The target was an ATP-binding protein from Betaproteobacteria, or possibly one domain of it: MKHLLKLSAAAIVAMALTACGTPDIKTSSADFIKVNNGILTSSYGKTIYTFDKDQAGSGKSECVSTCANNWPPVYVEPGIMLSGDFSSIARNDGQKQLTYKGKPLYFFVKDKNPGDKTGDNVNNVWHVVTP

The starting binder was a nanobody (VHH): EVQLVESGGGLVQPGGSLRLSCAASGFTFSNYAMSWVRQAPGKGLEWIGRIGLLGDTDYNPSLKSLVTISRDNSKNTLYLQMNSLRAEDTATYYCAKEPTRGIYYPGSLEGLDYWGQGTTVTVSS

Predicted complex (target, then binder):
Amino acid sequence: MKHLLKLSAAAIVAMALTACGTPDIKTSSADFIKVNNGILTSSYGKTIYTFDKDQAGSGKSECVSTCANNWPPVYVEPGIMLSGDFSSIARNDGQKQLTYKGKPLYFFVKDKNPGDKTGDNVNNVWHVVTP
Amino acid sequence: EVQLVESGGGLVQPGGSLRLSCAASGFTFSNYAMSWVRQAPGKGLEWIGRIGLLGDTDYNPSLKSLVTISRDNSKNTLYLQMNSLRAEDTATYYCAKEPTRGIYYPGSLEGLDYWGQGTTVTVSS
């Protein structure tokens, strides 16, 4: 349920104190991203990748369907405010995907342990991110 | 120290309903998404769903019709409502904290950094 209250001013004075839209949630990149050994990872060490078929700044991910099953998007929580080189794009299902310098970001399902980077150079189109 | 304590498990008849609770302490509960995970006897871990910072939910598609996740940030408590329970829902149920504030990977167990001890639900006549 995206909207918590539609109450008119009946006996309840809680006057839409619940937000009518998505609240802004400020973060810093350190809340969710680390640089481990020169590459971007999640804060818990899961390696992050870009896909060469994605055009930076296009607002679109070319990795859909079966591709996304193997390379899951790095999703952004609703309401999160991003800054600096981080932004987001909307995927076809409405979920927000994190971008770095305009390129959509992904995990790789075959990385099993923090620090694994087995997706690097897969098919010569998947790359770790060197900030 | 982060602590997650599940409660509300027990014996329930098929077709019944049960609400599990997870009391959280040692961190700012409202700043983190939370997940429920279960493990049936002799089976692997199965992700049930998550609830985000704004109360937005995302569920394992195979369980979506059976469960509802909610949270009460004023009580630092996560809830799992289960309805129309079946024998295959017999499991130990765990709540778990997501480690990052702002990004996620739905259905992934590997990013859950703190887990409760679990509460056991048995669905049996």

Residues are numbered sequentially along each chain, not by an antibody convention. All structures and binding outcomes described here were computed, not measured.

The site combined nonpolar and aromatic target residues, including Ile25, Phe32, Tyr44, Val74, Tyr75 and Pro78, with the charged Asp31, Lys46 and Glu77. The binder's CDR3 loop covered much of it, forming backbone hydrogen bonds with target Tyr75 and Glu77, and salt bridges from binder Arg101 to Asp31 and from binder Glu110 to Lys46. In CDR2, Arg50 paired with target Glu77, while Leu53 and Leu54 lay on the patch formed by target Ile25 and Pro78. Each variant was compared with the reference, meaning the best design so far, and a substitution was carried forward only if it improved the prediction.

Y104M was compared with the starting design, and predicted binding favored the reference by a wide margin. Binder Tyr104 had lain along target Tyr75, Val76 and Glu77, pairing its backbone with that of Tyr75 and hydrogen bonding to Gln95. The methionine variant could not be placed reliably on the target. A flexible thioether offers neither a flat ring nor a hydroxyl, and either loss may have mattered.

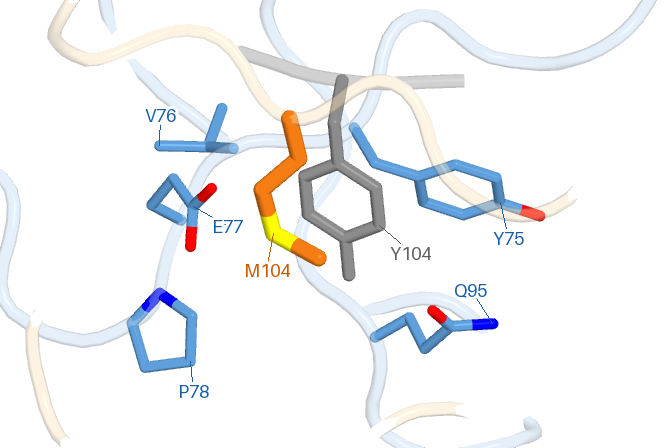
Y104M is overlaid on the reference pose near target Tyr75, Val76, Glu77 and Gln95, with the old side chain in gray, the new one in orange and target residues in blue. The close-ups each come from a single predicted structure, whose polar contacts are dashed; a bond that most other predictions lack is treated as absent in the text.

According to the structural model, G102D greatly decreased binding. Binder Gly102 had formed a main-chain hydrogen bond with the backbone of target Glu77, and with aspartate no dependable complex emerged. A plausible cause was the arrival of a negative charge near the target's acidic Glu77 and Asp31.

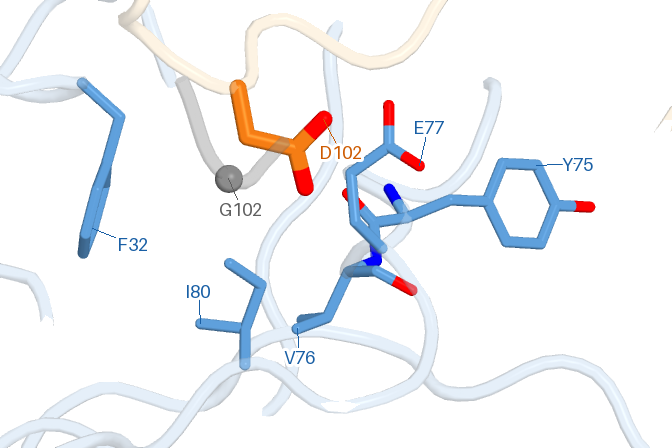
G102D is overlaid on the reference pose near target Phe32, Tyr75 and Glu77.

The I103Y variant's predicted grip on the target was far looser than the reference's. Binder Ile103 had nestled against target Phe32 and Val74, a nonpolar setting suited to a branched aliphatic group. Tyrosine left the binding mode uncertain, perhaps because its longer ring and polar tip could not be accommodated there.

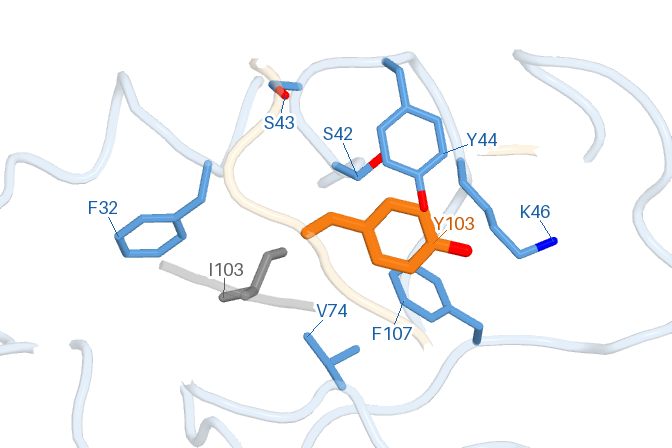
I103Y is overlaid on the reference pose among target Phe32, Tyr44, Val74 and Phe107.

Against the reference, I103W was predicted to lose heavily on binding. Again, no trustworthy arrangement replaced the isoleucine's contacts with target Phe32 and Val74. Tryptophan has ample nonpolar surface, so the two aromatic substitutions together suggested a limit on size and shape that hydrophobicity could not offset.

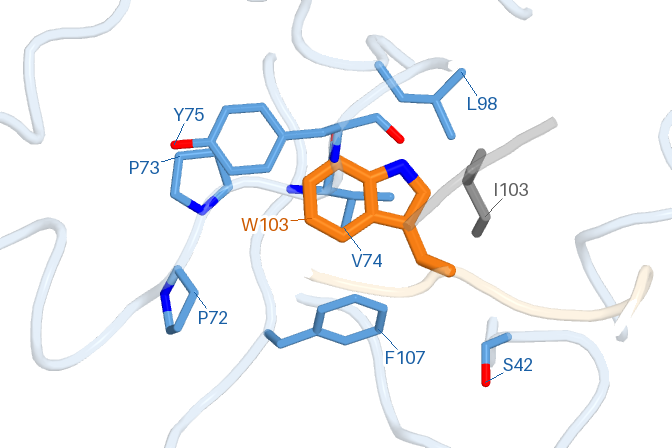
I103W is overlaid on the reference pose among target Pro72, Val74, Leu98 and Phe107.

For L54F, the computed verdict was an impaired binder. Leu54 in CDR2 had touched both Ile25 and Pro78 of the target. Phenylalanine kept only Pro78, and the neighboring binder residue Leu53 also lost Ile25. The rigid ring apparently fitted this patch less well, at a cost that spread beyond its own position.

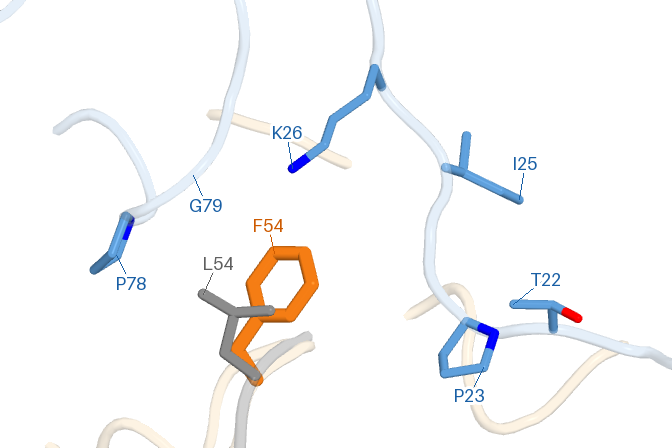
L54F is shown with target Pro23, Ile25 and Pro78.

Between T100I and the reference, the predicted advantage lay strongly with the reference. Binder Thr100 had rested against target Phe32, whereas the isoleucine variant had no well-defined placement. Both side chains branch at the beta carbon, so the extra bulk or the missing hydroxyl was the likelier cause.

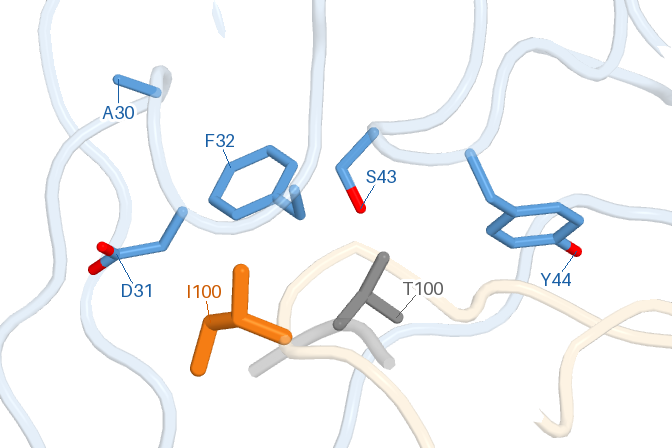
T100I is overlaid on the reference pose near target Asp31, Phe32, Ser43 and Tyr44.

In the model, L54N decreased binding. Asparagine hydrogen bonded to the backbone of target Pro78 but gave up leucine's packing against Ile25 and Pro78. Binder Leu53 also lost target Ile25, and binder Asp56 drew away from target Pro78 and Glu77. The new bond and the separation of like charges seemingly did not repay the lost packing.

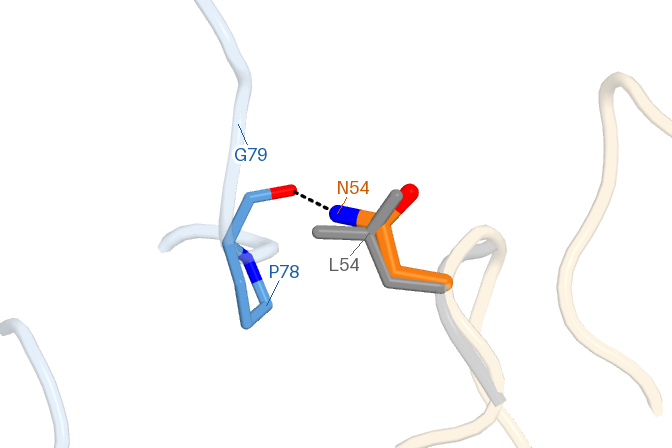
L54N is shown near target Pro78 and Gly79, with the reference binder overlaid on the variant's pose.

The D58H variant's modelled grip was tighter than before, and it became the reference. At this CDR2 position, aspartate and histidine each only grazed target Gln95, although binder Leu53 gained packing against target Glu77. The direct contacts did not explain the gain. Removing a negative charge from a loop facing Glu77 may have helped.

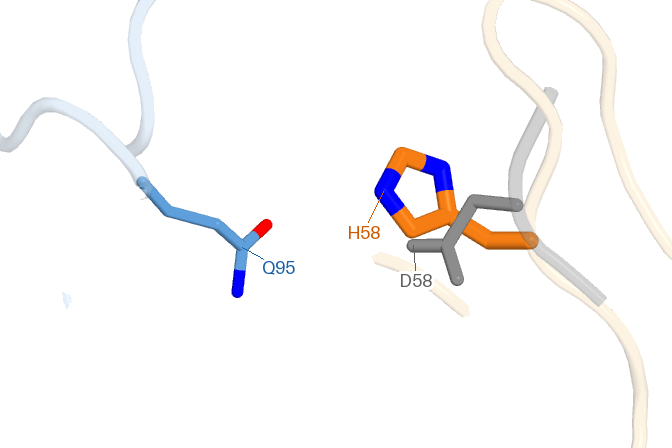
D58H is shown beside target Gln95.

G102D, now made alongside His58, was expected to lose to the reference by a large margin. The backbone bond from binder Gly102 to target Glu77 again gave way to an uncertain complex. Removing an acid from CDR2 had evidently not made one acceptable at this point in CDR3.

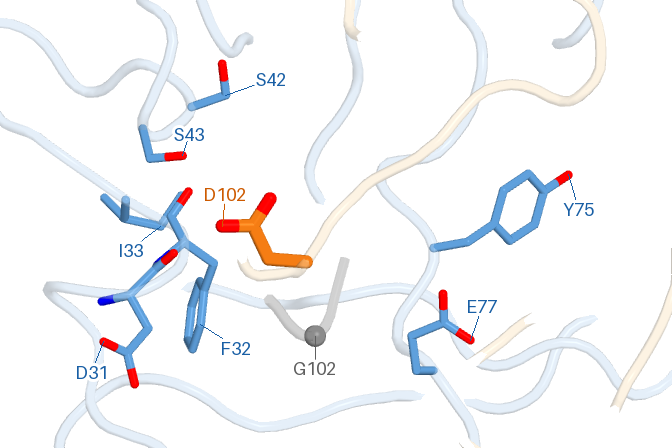
G102D is overlaid on the reference pose near target Asp31, Phe32, Ser43 and Glu77.

For E110R, the prediction was a severely impaired binder. Binder Glu110 had lain against target Lys46 and formed a salt bridge with it. Arginine instead contacted target Lys112 and hydrogen bonded to its backbone. Reversing the charge probably turned attraction to Lys46 into repulsion, for which the new contacts were poor compensation.

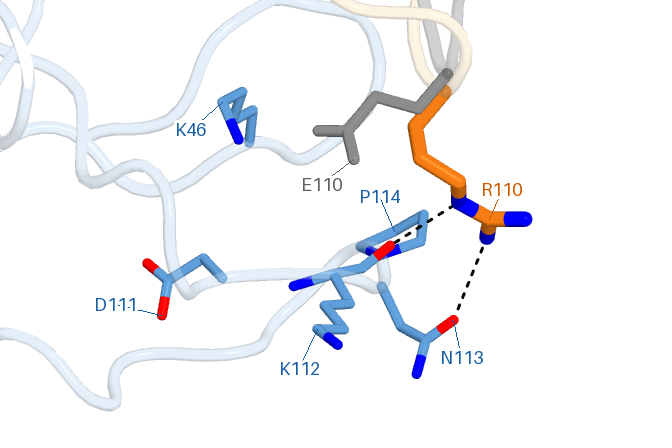
E110R is shown with target Lys46, Asp111 and Lys112.

When A33G was set against the reference, predicted binding strongly favored the variant, and Gly33 was carried forward with His58. This CDR1 position had only marginal contact with target Glu77 before and after. Elsewhere, the backbone of binder Leu53 gained a hydrogen bond to Glu77, while binder Thr100 lost one to target Ser43. Deleting the methyl group may have let CDR2 settle around Glu77, an effect that would be largely indirect.

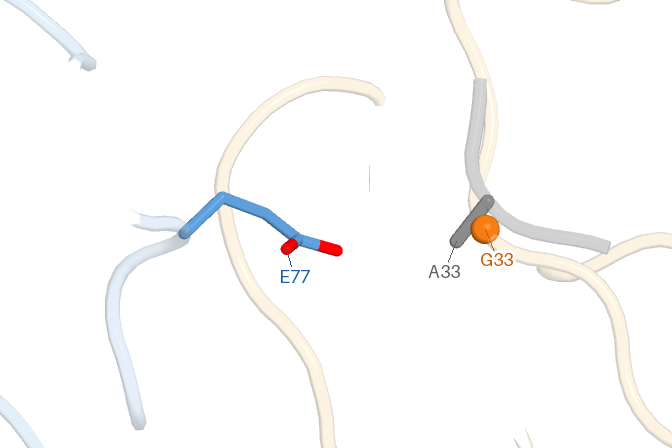
A33G is shown beside target Glu77.

According to the model, G102T increased binding, and it joined Gly33 and His58 in the reference. Threonine preserved the backbone bond to target Glu77, added hydrogen bonds to target Thr27 and Asp31, and packed against Thr27 and Phe32. The backbones of binder Arg101 and Thr102 also bonded to Asp31, and binder Thr100 came to rest against it. In exchange, binder Leu54 lost target Ile25 and Arg101 lost a bond to the backbone of target Lys26. Position 102 thus had room for a side chain, which supported charge as the trouble with aspartate: a neutral hydroxyl can donate a hydrogen bond to Asp31, whereas a carboxylate would repel it.

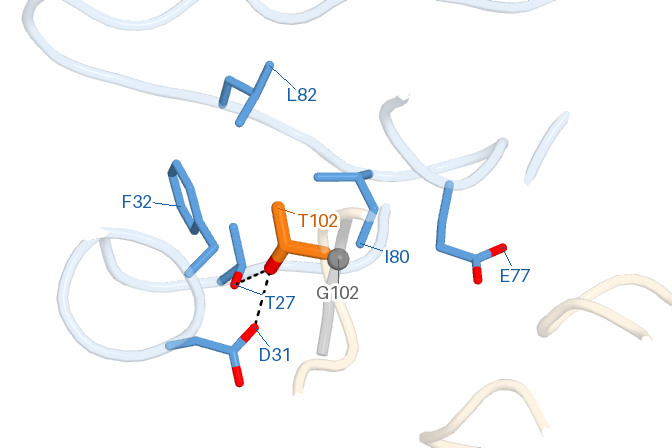
G102T is shown with target Thr27, Asp31, Phe32 and Glu77.

The Y104T variant's computed hold on the target was much weaker than the reference's. Without the tyrosine that had spanned target Tyr75 to Glu77 and reached Gln95, no reliable pose was found. Threonine has a hydroxyl, but on a much shorter side chain. Taken with the methionine result, this pointed to a need for the ring's breadth and reach.

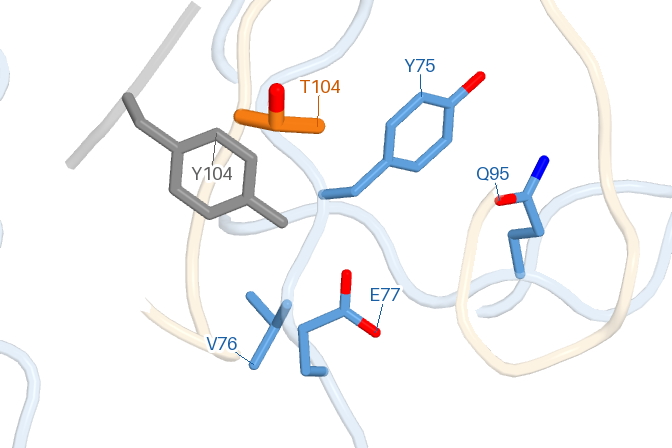
Y104T is shown with target Tyr75, Val76, Glu77 and Gln95.

Against the reference, L54R roughly tied on predicted binding and was not kept. Binder Leu54 now lay against target Pro23 and Pro78. Arginine retained Pro78, touched target Thr22 and hydrogen bonded to the backbone of Pro23. Its flexible aliphatic stem may have supplied packing that the shorter asparagine had not.

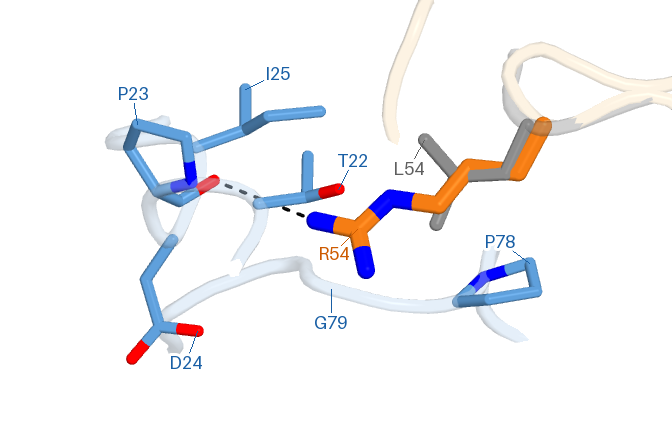
L54R is shown with target Thr22, Pro23 and Pro78.

The modelled verdict on L54Y was a poorer binder. Tyrosine contacted target Thr22, Ile25 and Pro78 but no longer Pro23. These contacts alone did not explain the decline, though the earlier phenylalanine result also suggested that a rigid ring suited this position less well than leucine did.

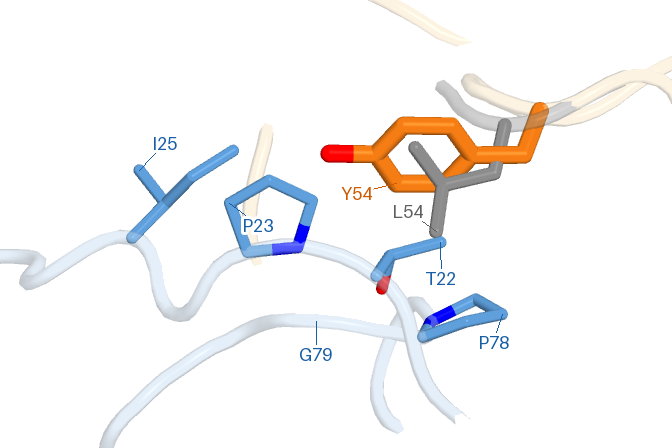
L54Y is shown with target Thr22, Pro23, Ile25 and Pro78.

In the comparison of T100H with the reference, the reference had a large predicted advantage. Binder Thr100 had fitted against target Asp31, Phe32 and Tyr44. Histidine kept only Phe32 of these and added a hydrogen bond to target Ser43. Meanwhile, Asp31 lost its bonds to the backbone of binder Arg101 and to both the backbone and side chain of Thr102. As with isoleucine, a larger residue seemed to fit poorly, here disturbing the bonds of its neighbors.

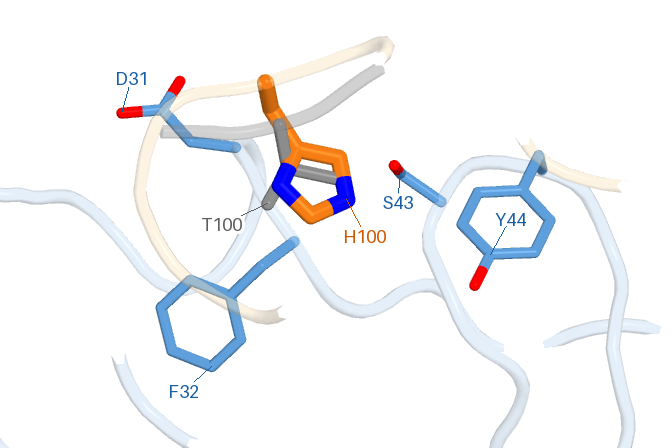
T100H is shown with target Asp31, Phe32, Ser43 and Tyr44.

In the structural model, D56E left binding essentially unchanged, so the binder kept Asp56. Both acids touched target Pro78, but glutamate avoided the close approach to the like-charged target Glu77. That relief brought no clear benefit, suggesting that the repulsion was minor or that the longer side chain had an offsetting cost.

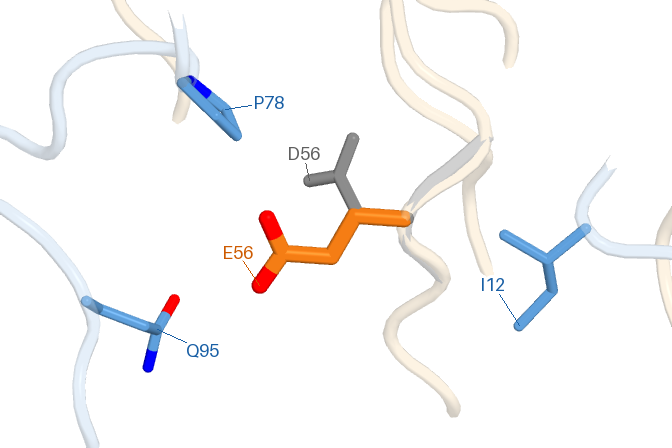
D56E is shown near target Pro78 and Gln95, with the reference binder overlaid on the variant's pose.

The Y105N variant's predicted grip was about as tight as before, and the reference stood. Binder Tyr105 had contacted target Lys46, Pro72 and Phe107, of which asparagine retained only Phe107. Unlike its neighbor at position 104, this ring appeared dispensable, showing that visible packing need not mean a large contribution.

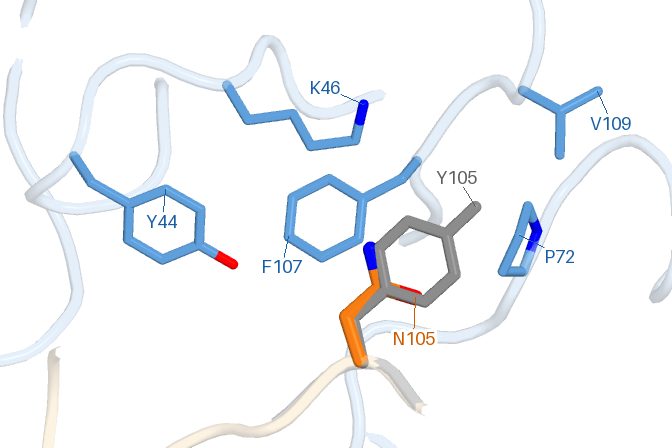
Y105N is shown with target Lys46, Pro72 and Phe107.

The best design overall was A33G+D58H+G102T, which had a confidently modelled interface and was predicted to bind far better than the start: EVQLVESGGGLVQPGGSLRLSCAASGFTFSNYGMSWVRQAPGKGLEWIGRIGLLGDTHYNPSLKSLVTISRDNSKNTLYLQMNSLRAEDTATYYCAKEPTRTIYYPGSLEGLDYWGQGTTVTVSS

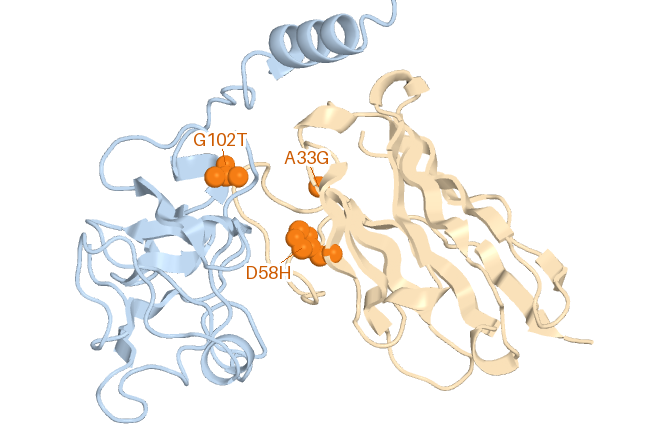
The whole final complex is shown with the target in pale blue, the binder in pale orange and the side chains that differ from the start as orange spheres.

For this target, the predictions favored a binder whose CDR3 carried the interface through a closely fitted stretch. Small, neutral threonines at positions 100 and 102 suited target Asp31 and Phe32, Ile103 gave compact packing against Phe32 and Val74, and Tyr104 laid its ring along Tyr75 to Glu77 while bonding to Gln95. An acid at binder position 110 complemented target Lys46. Binder Arg50 likewise paired with target Glu77, although no variant tested it.

Around this core, the predictions favored glycine at binder position 33 and histidine at 58, which hydrogen bonded to target Gln95 in the final model. Both substitutions coincided with new contacts between binder Leu53 and target Glu77. Position 54 did best with leucine or arginine against target Pro78, while position 56 tolerated glutamate and 105 tolerated asparagine. The changes predicted to be worth avoiding were a larger residue at 100, aspartate at 102, a large aromatic at 103, loss of the tyrosine at 104, charge reversal at 110, and an aromatic ring or asparagine at 54.